# Fitting a minibinder to an amine oxidase domain protein

An arginine on one of the target's loops offers a binder three things at once: a positive charge, a long side chain to lie against, and a backbone available for hydrogen bonding. The target is an amine oxidase domain-containing protein from unclassified Acidobacteriota, possibly shown as a single domain. All structures and binding effects here, however plausible, are computed rather than measured.

Target sequence: MGIPNRFTETERADFDTTPIVDAKDVVIVFPTPRALSGLNILNLRKIVGTDPRKPPSFFDHPWYLEEPFAQQDCEPGWHFLCTNVLPDSVSQPIHYISSLRDSGLELPSAIEVVLMLFLHFAGTGEQLLQRKHTWCRDQASLDRFVTVGAFGRNGLFLSAHPGMYASRGLGICAKLMR

Starting minibinder, 69 residues: GIRPSREFLEALRRVNPQAEEALEEGAEIELFAIERRRGKLMAVFEIIYPDDSVEYFSADLEEILRKAR

In silico complex, binder last:
Amino acid sequence: MGIPNRFTETERADFDTTPIVDAKDVVIVFPTPRALSGLNILNLRKIVGTDPRKPPSFFDHPWYLEEPFAQQDCEPGWHFLCTNVLPDSVSQPIHYISSLRDSGLELPSAIEVVLMLFLHFAGTGEQLLQRKHTWCRDQASLDRFVTVGAFGRNGLFLSAHPGMYASRGLGICAKLMR
Amino acid sequence: GIRPSREFLEALRRVNPQAEEALEEGAEIELFAIERRRGKLMAVFEIIYPDDSVEYFSADLEEILRKAR
Repeated sequence: MGIPNRFTETERADFDTTPIVDAKDVVIVFPTPRALSGLNILNLRKIVGTDPRKPPSFFDHPWYLEEPFAQQDCEPGWHFLCTNVLPDSVSQPIHYISSLRDSGLELPSAIEVVLMLFLHFAGTGEQLLQRKHTWCRDQASLDRFVTVGAFGRNGLFLSAHPGMYASRGLGICAKLMR
Repeated sequence: GIRPSREFLEALRRVNPQAEEALEEGAEIELFAIERRRGKLMAVFEIIYPDDSVEYFSADLEEILRKAR
């Protein structure tokens, strides 16, 4: 287990640096075999904390501490995520992803988005999704789907909503199917 | 989210500078959740800006209510 800066430095030291797609469009997120166990939202929260003066951090709204999605480890391998919500996905319910499958796109997992945001911040100082949040494929209690974002001045916000929910700030950071 | 009354929003802006800044920019603020942390009731708010951007903040609910007229 690392701490905010140690986690970031350790993660970077362990990651294979093979081709990273343009950060403006797609970010490659991958865990190493040495970090597979325990790379999940709960452990990241223990490492980075909730203090917005020490970014990256989680927003202090701890509703998910007992939710299974927060304990789910990131799958090993390469994950190709869009760095922003797709414009046409904004204000759409989660089922909008069905219209994008022919384009080779799917929903990311919550841990994949969190890793994209934190690793990109550690490498560049840029906060992606500063004022948007994205649908994720993870489910939470009461038949809700997880959303990740915004990643703003008060830390990374996590929430969950019924699949019919729509919001002007909510879209999809799509994952490329491989 | 629940849209607070005008009186509540006036109290909120007196307690929280981020809320005041957002309201001056024409944003809407909605109550997103209330939770108890370390003996305090904390309210979580969503800010929705005219350009459809969102931000989140929390504030001490009891302090807001004390400032309400």

That arginine is Arg131, and the binder's third strand runs alongside it. Nearby, the target presents two more arginines, Arg153 and Arg168, and an aromatic patch formed by Phe59 and Phe157. Each candidate edits the working design, the best binder so far.

## Candidate 1

The edit is isoleucine in place of Val54, on the binder's third strand. Valine makes a backbone-to-backbone hydrogen bond with the target's Arg131 and rests against Gly169.

Computed binding is essentially unchanged, and valine stays. Isoleucine keeps both contacts and adds packing against the target's Arg131, Lys132 and His133. Elsewhere, the binder's Val44 loses touch with the target's His61 and its Arg37 nears the like-charged target Arg45, which may offset any benefit.

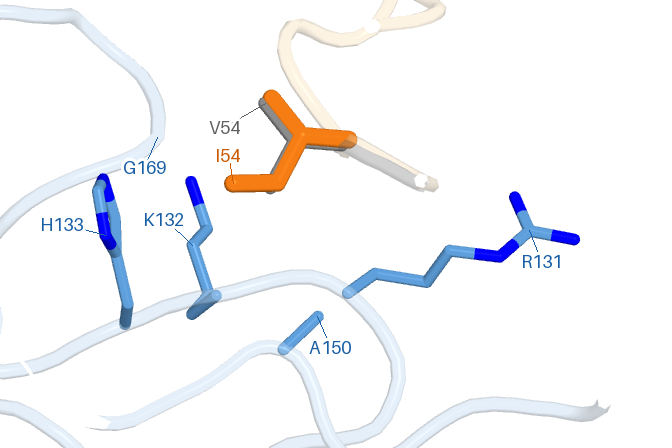
Isoleucine (new, orange) in place of Val54 (old, gray), with target residues in blue, including Arg131, His133 and Gly169. Each close-up shows one of several predicted models, with close polar atoms joined by dashes; the description keeps to bonds found in a majority of the models.

## Candidate 2

On the binder's first strand, aspartate goes in place of Glu35, which hydrogen-bonds to the target's His61 and packs against it.

The edit is predicted to boost binding and enters the working design. The hydrogen bond survives, although His61 loses its packing with both this residue and the binder's Val44. A shorter, less flexible side chain may hold the same charge in position at lower cost.

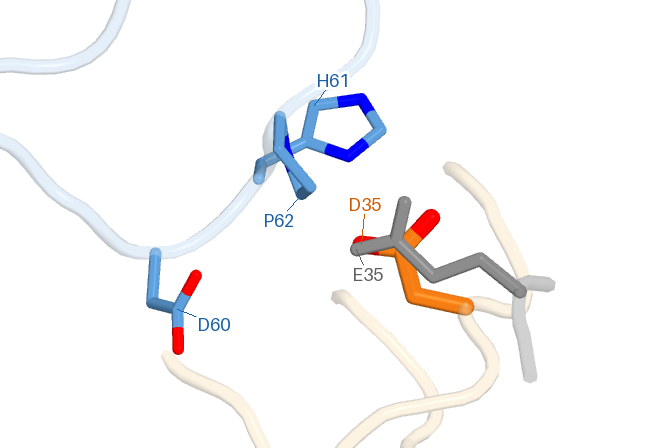
Aspartate in place of Glu35, beside the target's Asp60, His61 and Pro62.

## Candidate 3

Next comes tryptophan in place of Tyr56, on the third strand. Tyrosine lies against the target's Phe59, Ala150 and Phe157, and its backbone hydrogen-bonds to Asn154.

The candidate scores level with the working design, so tyrosine remains. Tryptophan keeps everything but the Ala150 contact, suggesting that either ring can cover the two phenylalanines.

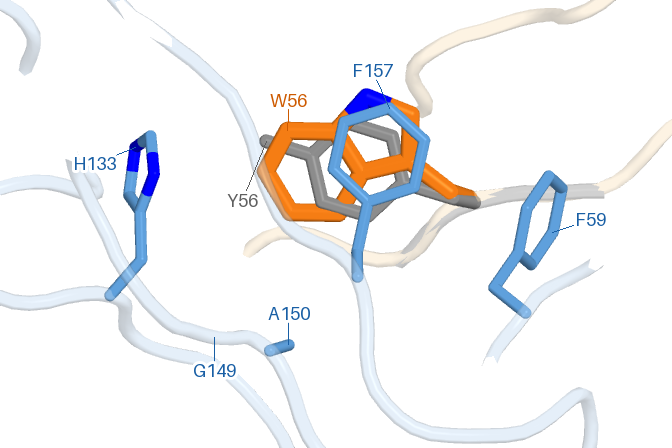
Tryptophan in place of Tyr56, with the target's Phe59, Ala150 and Phe157.

## Candidate 4

This candidate has aspartate in place of Val54, the residue that touches the target's Gly169 and pairs with the Arg131 backbone.

Computed binding goes down sharply, and the edit is dropped. Aspartate preserves the backbone pairing and hydrogen-bonds to the target's His133, but leaves Gly169. One new bond probably cannot repay the cost of stripping water from a charged group where a nonpolar one sat.

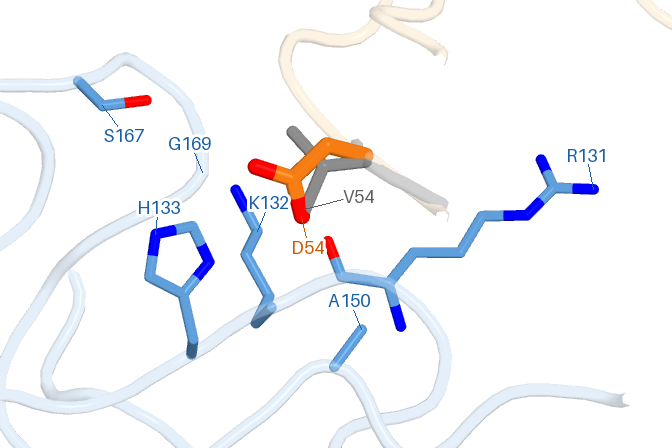
Aspartate in place of Val54, near the target's Arg131, His133 and Gly169.

## Candidate 5

Asparagine in place of Asp35 removes the charge from the binder's hydrogen-bond partner for the target's His61.

The result is a predicted loss, so aspartate stays. Asparagine still bonds to His61, but the binder's Arg37 loses its packing and backbone hydrogen bond with the target's Asp60. The negative charge may strengthen the histidine interaction or help position Arg37.

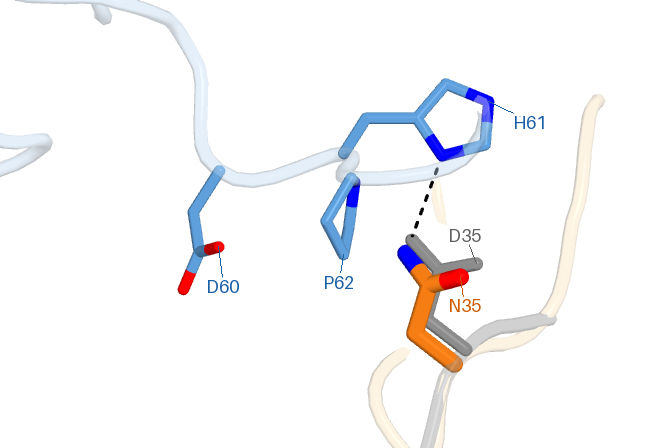
Asparagine in place of Asp35, with the target's Asp60, His61 and Pro62.

## Candidate 6

Two edits come together: glutamine in place of Glu21, on the binder's second helix, and tryptophan in place of Tyr56. Glutamate forms a salt bridge with the target's Arg153, while tyrosine covers Phe59, Ala150 and Phe157.

Predicted binding hardly moves, and neither edit is kept. Glutamine finds no stable partner, and tryptophan again gives up Ala150. Since tryptophan alone is also neutral, the Glu21 salt bridge appears dispensable.

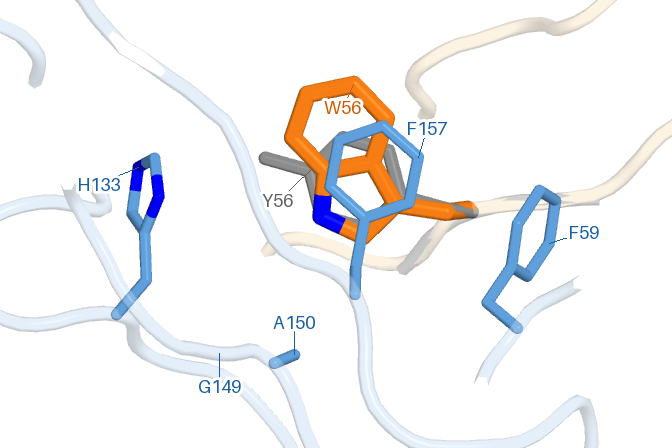
Tryptophan in place of Tyr56, one edit of the pair, near the target's Phe59, Ala150 and Phe157.

## Candidate 7

Tyrosine in place of Val54 puts a ring where valine meets the target's Gly169 and the Arg131 backbone.

This is predicted to diminish binding and is set aside. Tyrosine retains both contacts and adds a hydrogen bond to the target's Ser167. As with aspartate, a new polar bond brings no net benefit; the site may prefer a compact, nonpolar shape.

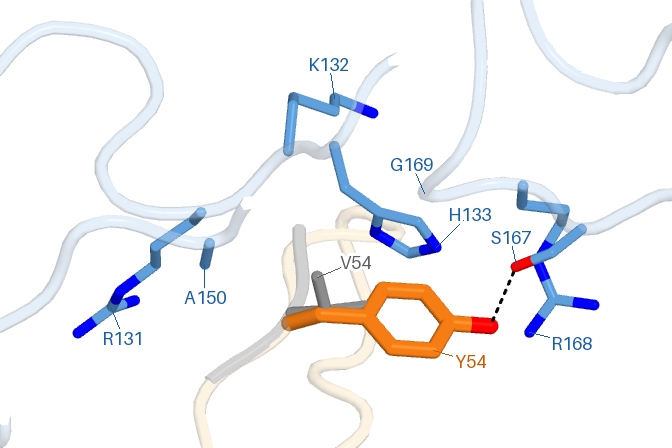
Tyrosine in place of Val54, among the target's Arg131, Ser167 and Gly169.

## Candidate 8

The edits are threonine in place of Glu21 and leucine in place of Glu55. Both glutamates form salt bridges with the target's Arg153, and Glu55, on the third strand, also bridges to and lies along Arg131.

The pair scores far below the working design and is discarded. Threonine makes no lasting contact, leucine touches only the target's Gly152, and the binder's Tyr56 loses Ala150. A new hydrogen bond from the binder's Gln18 to Arg153 evidently cannot compensate. Glu55 is the likelier source of the loss, though removing both acids may matter more than removing either.

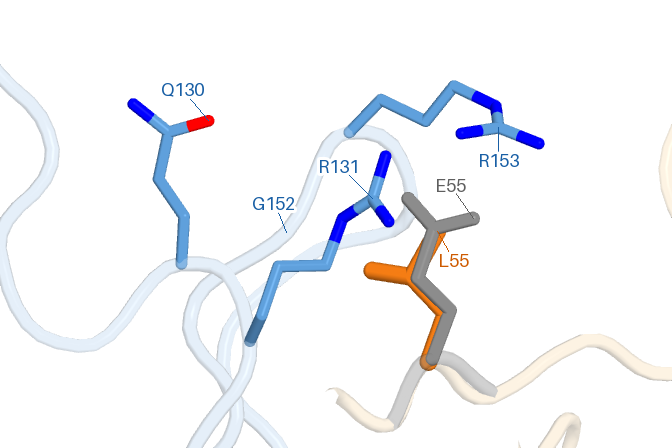
Leucine in place of Glu55, with the target's Arg131, Gly152 and Arg153.

## Candidate 9

Glutamate in place of Pro17 accompanies isoleucine in place of Val54. Proline, on the second helix, has no stable target contact; valine meets the target's Gly169 and the Arg131 backbone.

Computed binding goes up, and both edits join the working design. Isoleucine adds packing against the target's Arg131, Lys132, His133 and Ala150, while the binder's Tyr49 leaves Arg131. Glu17 gains no steady contact, but might favor the helix or complement the positive site from a distance. Isoleucine is neutral alone in candidate 1, so the credit belongs to the pair.

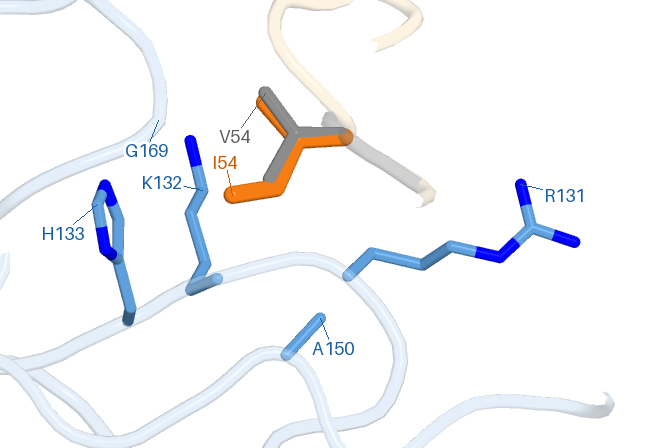
Isoleucine in place of Val54, with the target's Arg131, Lys132, His133, Ala150 and Gly169.

## Candidate 10

Here the binder has tryptophan in place of Phe57, a third-strand residue that only grazes the target's Phe59 and Asn154.

The candidate scores below the working design, and phenylalanine stays. Tryptophan brushes the same residues plus the target's Arg153, which gains a hydrogen bond from the binder's Gln18. These contacts do not explain the loss.

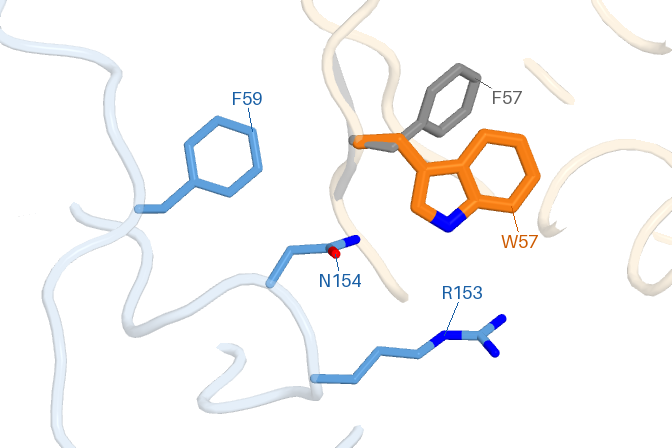
Tryptophan in place of Phe57, near the target's Phe59, Arg153 and Asn154.

## Candidate 11

This candidate combines valine in place of Pro4 with valine in place of Ile54. Proline sits in a binder loop without steady target contact; isoleucine touches the target's Arg131, Lys132, His133, Ala150 and Gly169.

A predicted loss follows, and neither edit is adopted. Val4 also lacks a partner. Val54 keeps the backbone bond but packs only against Gly169, and the binder's Tyr49 returns to Arg131. Thinner packing at position 54 is a plausible cause, though the loop edit may contribute.

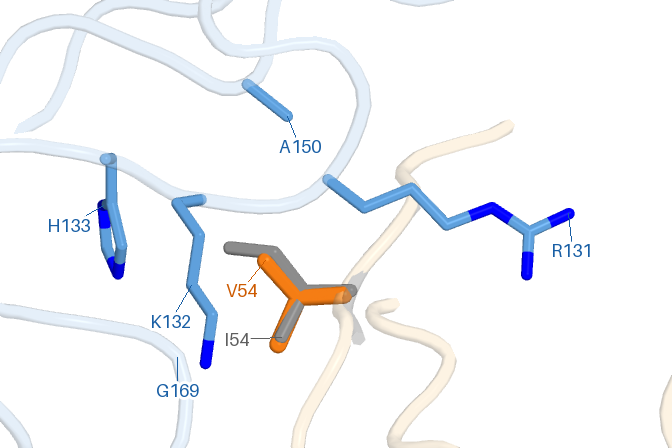
Valine in place of Ile54, beside the target's Arg131, His133, Ala150 and Gly169.

## Candidate 12

The edit is serine in place of Asp52, on the third strand. Aspartate lies against the target's Arg168, forms a salt bridge with it, and hydrogen-bonds through its backbone to Lys132.

Computed binding holds steady, and aspartate is retained. Serine trades the salt bridge for a hydrogen bond and keeps the other contacts. A small polar group seems sufficient, perhaps because the binder's Glu28 also pairs with Arg168.

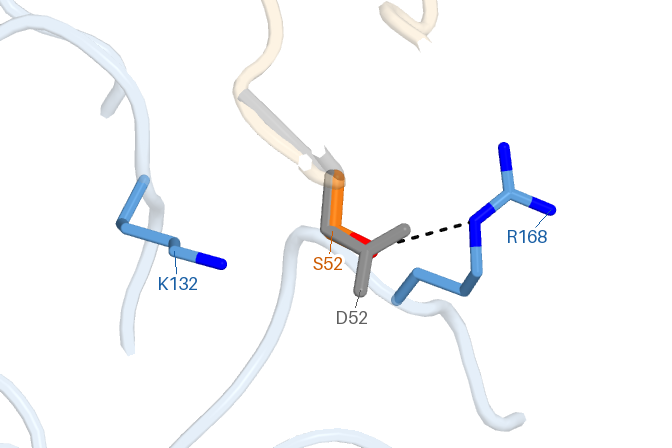
Serine in place of Asp52, with the target's Lys132 and Arg168.

## Candidate 13

Lysine in place of Val44 is paired with tryptophan in place of Glu55. Valine, on the second strand, rests on the target's Phe59 and Phe157; glutamate lies along Arg131 and bridges to Arg153.

The combination is predicted to diminish binding greatly and is rejected. No reliable bound arrangement emerges, so new contacts cannot be assigned. Pressing a charge into the aromatic patch could be costly, as could removing the acid beside the arginines, and this candidate cannot separate the two.

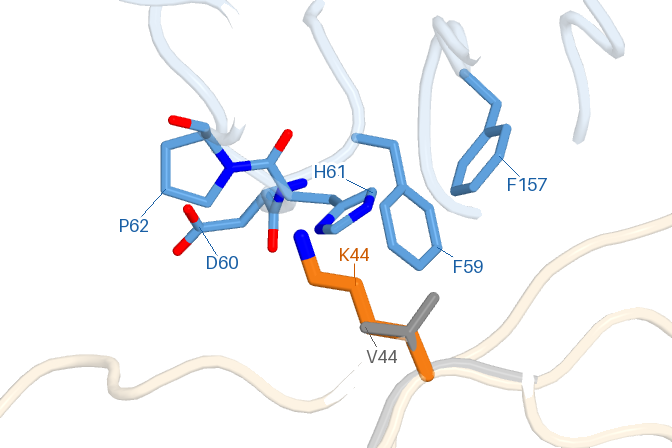
Lysine in place of Val44, laid onto the earlier design's pose near the target's Phe59, His61 and Phe157.

## Candidate 14

Alanine goes in place of Ser58, a third-strand residue in only faint contact with the target's Phe59.

The two designs score about the same, and serine stays. Alanine makes the same glancing contact, so the hydroxyl appears to contribute little.

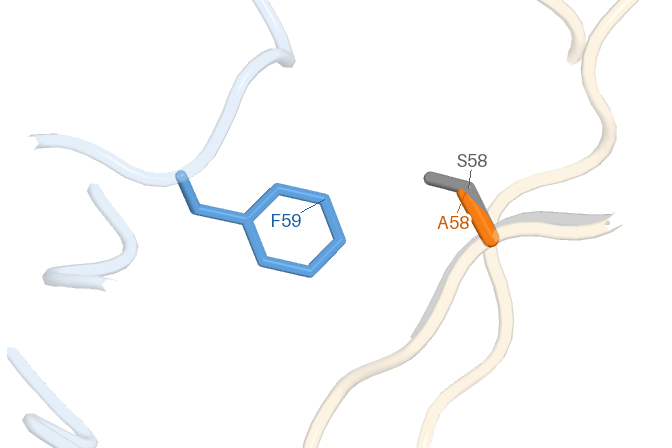
Alanine in place of Ser58, beside the target's Phe59.

## Candidate 15

The edits are asparagine in place of Asp35 and threonine in place of Ile54. Aspartate hydrogen-bonds to the target's His61; isoleucine packs among Arg131, Lys132, His133, Ala150 and Gly169.

The predicted loss is large, and both are discarded. Asparagine keeps its bond, but the binder's Arg37 again loses its hydrogen bond to the target's Asp60 backbone. Threonine keeps the backbone pairing and adds a bond to the Arg131 backbone, yet loses all of isoleucine's packing. The binder's Phe32 and Tyr49 pick up the target's Ser159 and Arg131, respectively. Asparagine alone causes a smaller loss, so threonine probably adds to it.

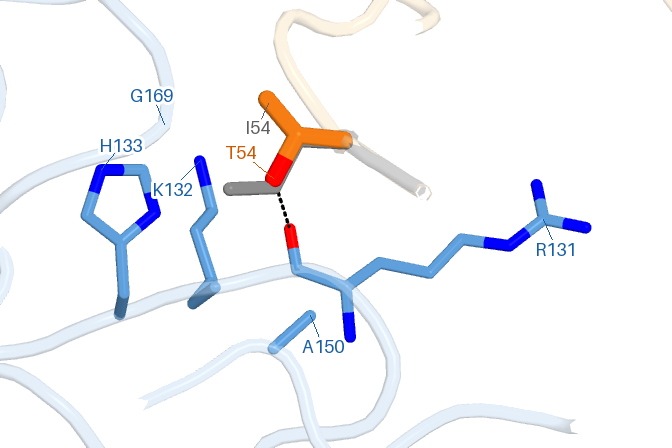
Threonine in place of Ile54, with the target's Arg131, His133, Ala150 and Gly169.

## Candidate 16

On the first strand, methionine goes in place of Phe32, whose ring lies against the target's Phe157 and His161.

The candidate scores above the working design and replaces it. Methionine merely skims His161, while the binder's Val44 regains contact with the target's His61. A flexible side chain may let the sheet settle better, but the contacts alone do not account for the gain.

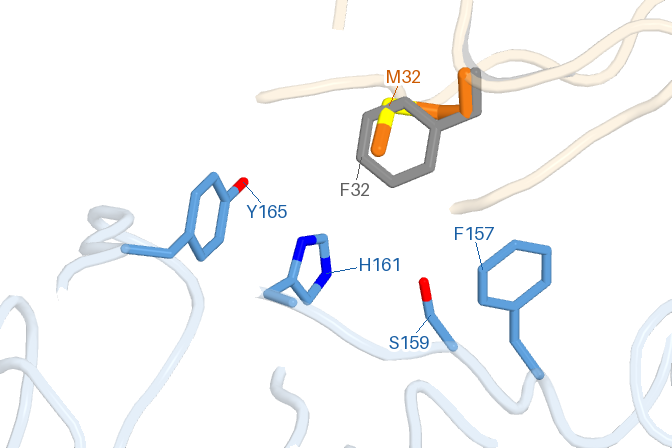
Methionine in place of Phe32, near the target's Phe157 and His161.

## What the target wants

The best design overall is candidate 16, which carries Glu17, Met32, Asp35 and Ile54. It shows a large predicted gain over the start, with a confidently modelled interface.

Final sequence: GIRPSREFLEALRRVNEQAEEALEEGAEIELMAIDRRRGKLMAVFEIIYPDDSIEYFSADLEEILRKAR

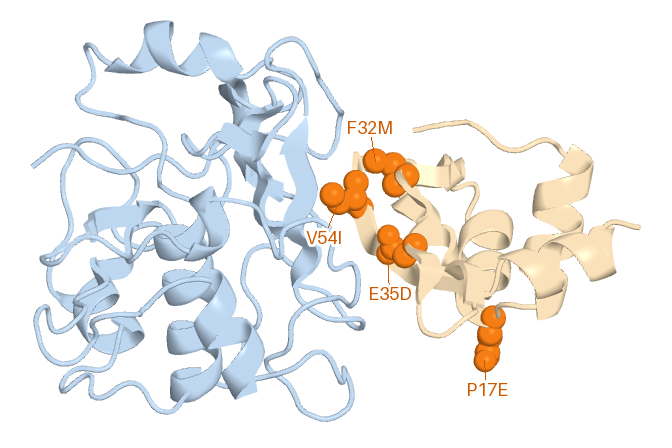
The final complex, with the target in pale blue, the binder in pale orange and the side chains that differ from the start as orange spheres.

The predictions favor a binder whose third strand pairs with the target's Arg131 backbone and carries a branched, nonpolar side chain at position 54, with isoleucine packing most widely. They favor an aromatic ring at 56 over the target's Phe59 and Phe157, with Val44 alongside. Binder position 35 does best with a short acid facing the target's His61, while Arg37 pairs with Asp60. Keeping Glu55 beside the target's Arg153 also looks prudent, although it is only changed in paired edits.

At binder position 32, methionine is preferred to phenylalanine. Position 52 accepts aspartate or serine, and the Glu21 charge and Ser58 hydroxyl appear optional. The predictions argue against polar, charged or aromatic side chains at 54, asparagine at 35, tryptophan at 57 and, less certainly, lysine at 44. In these models, a new hydrogen bond is a poor exchange for snug nonpolar packing beside the target's Arg131.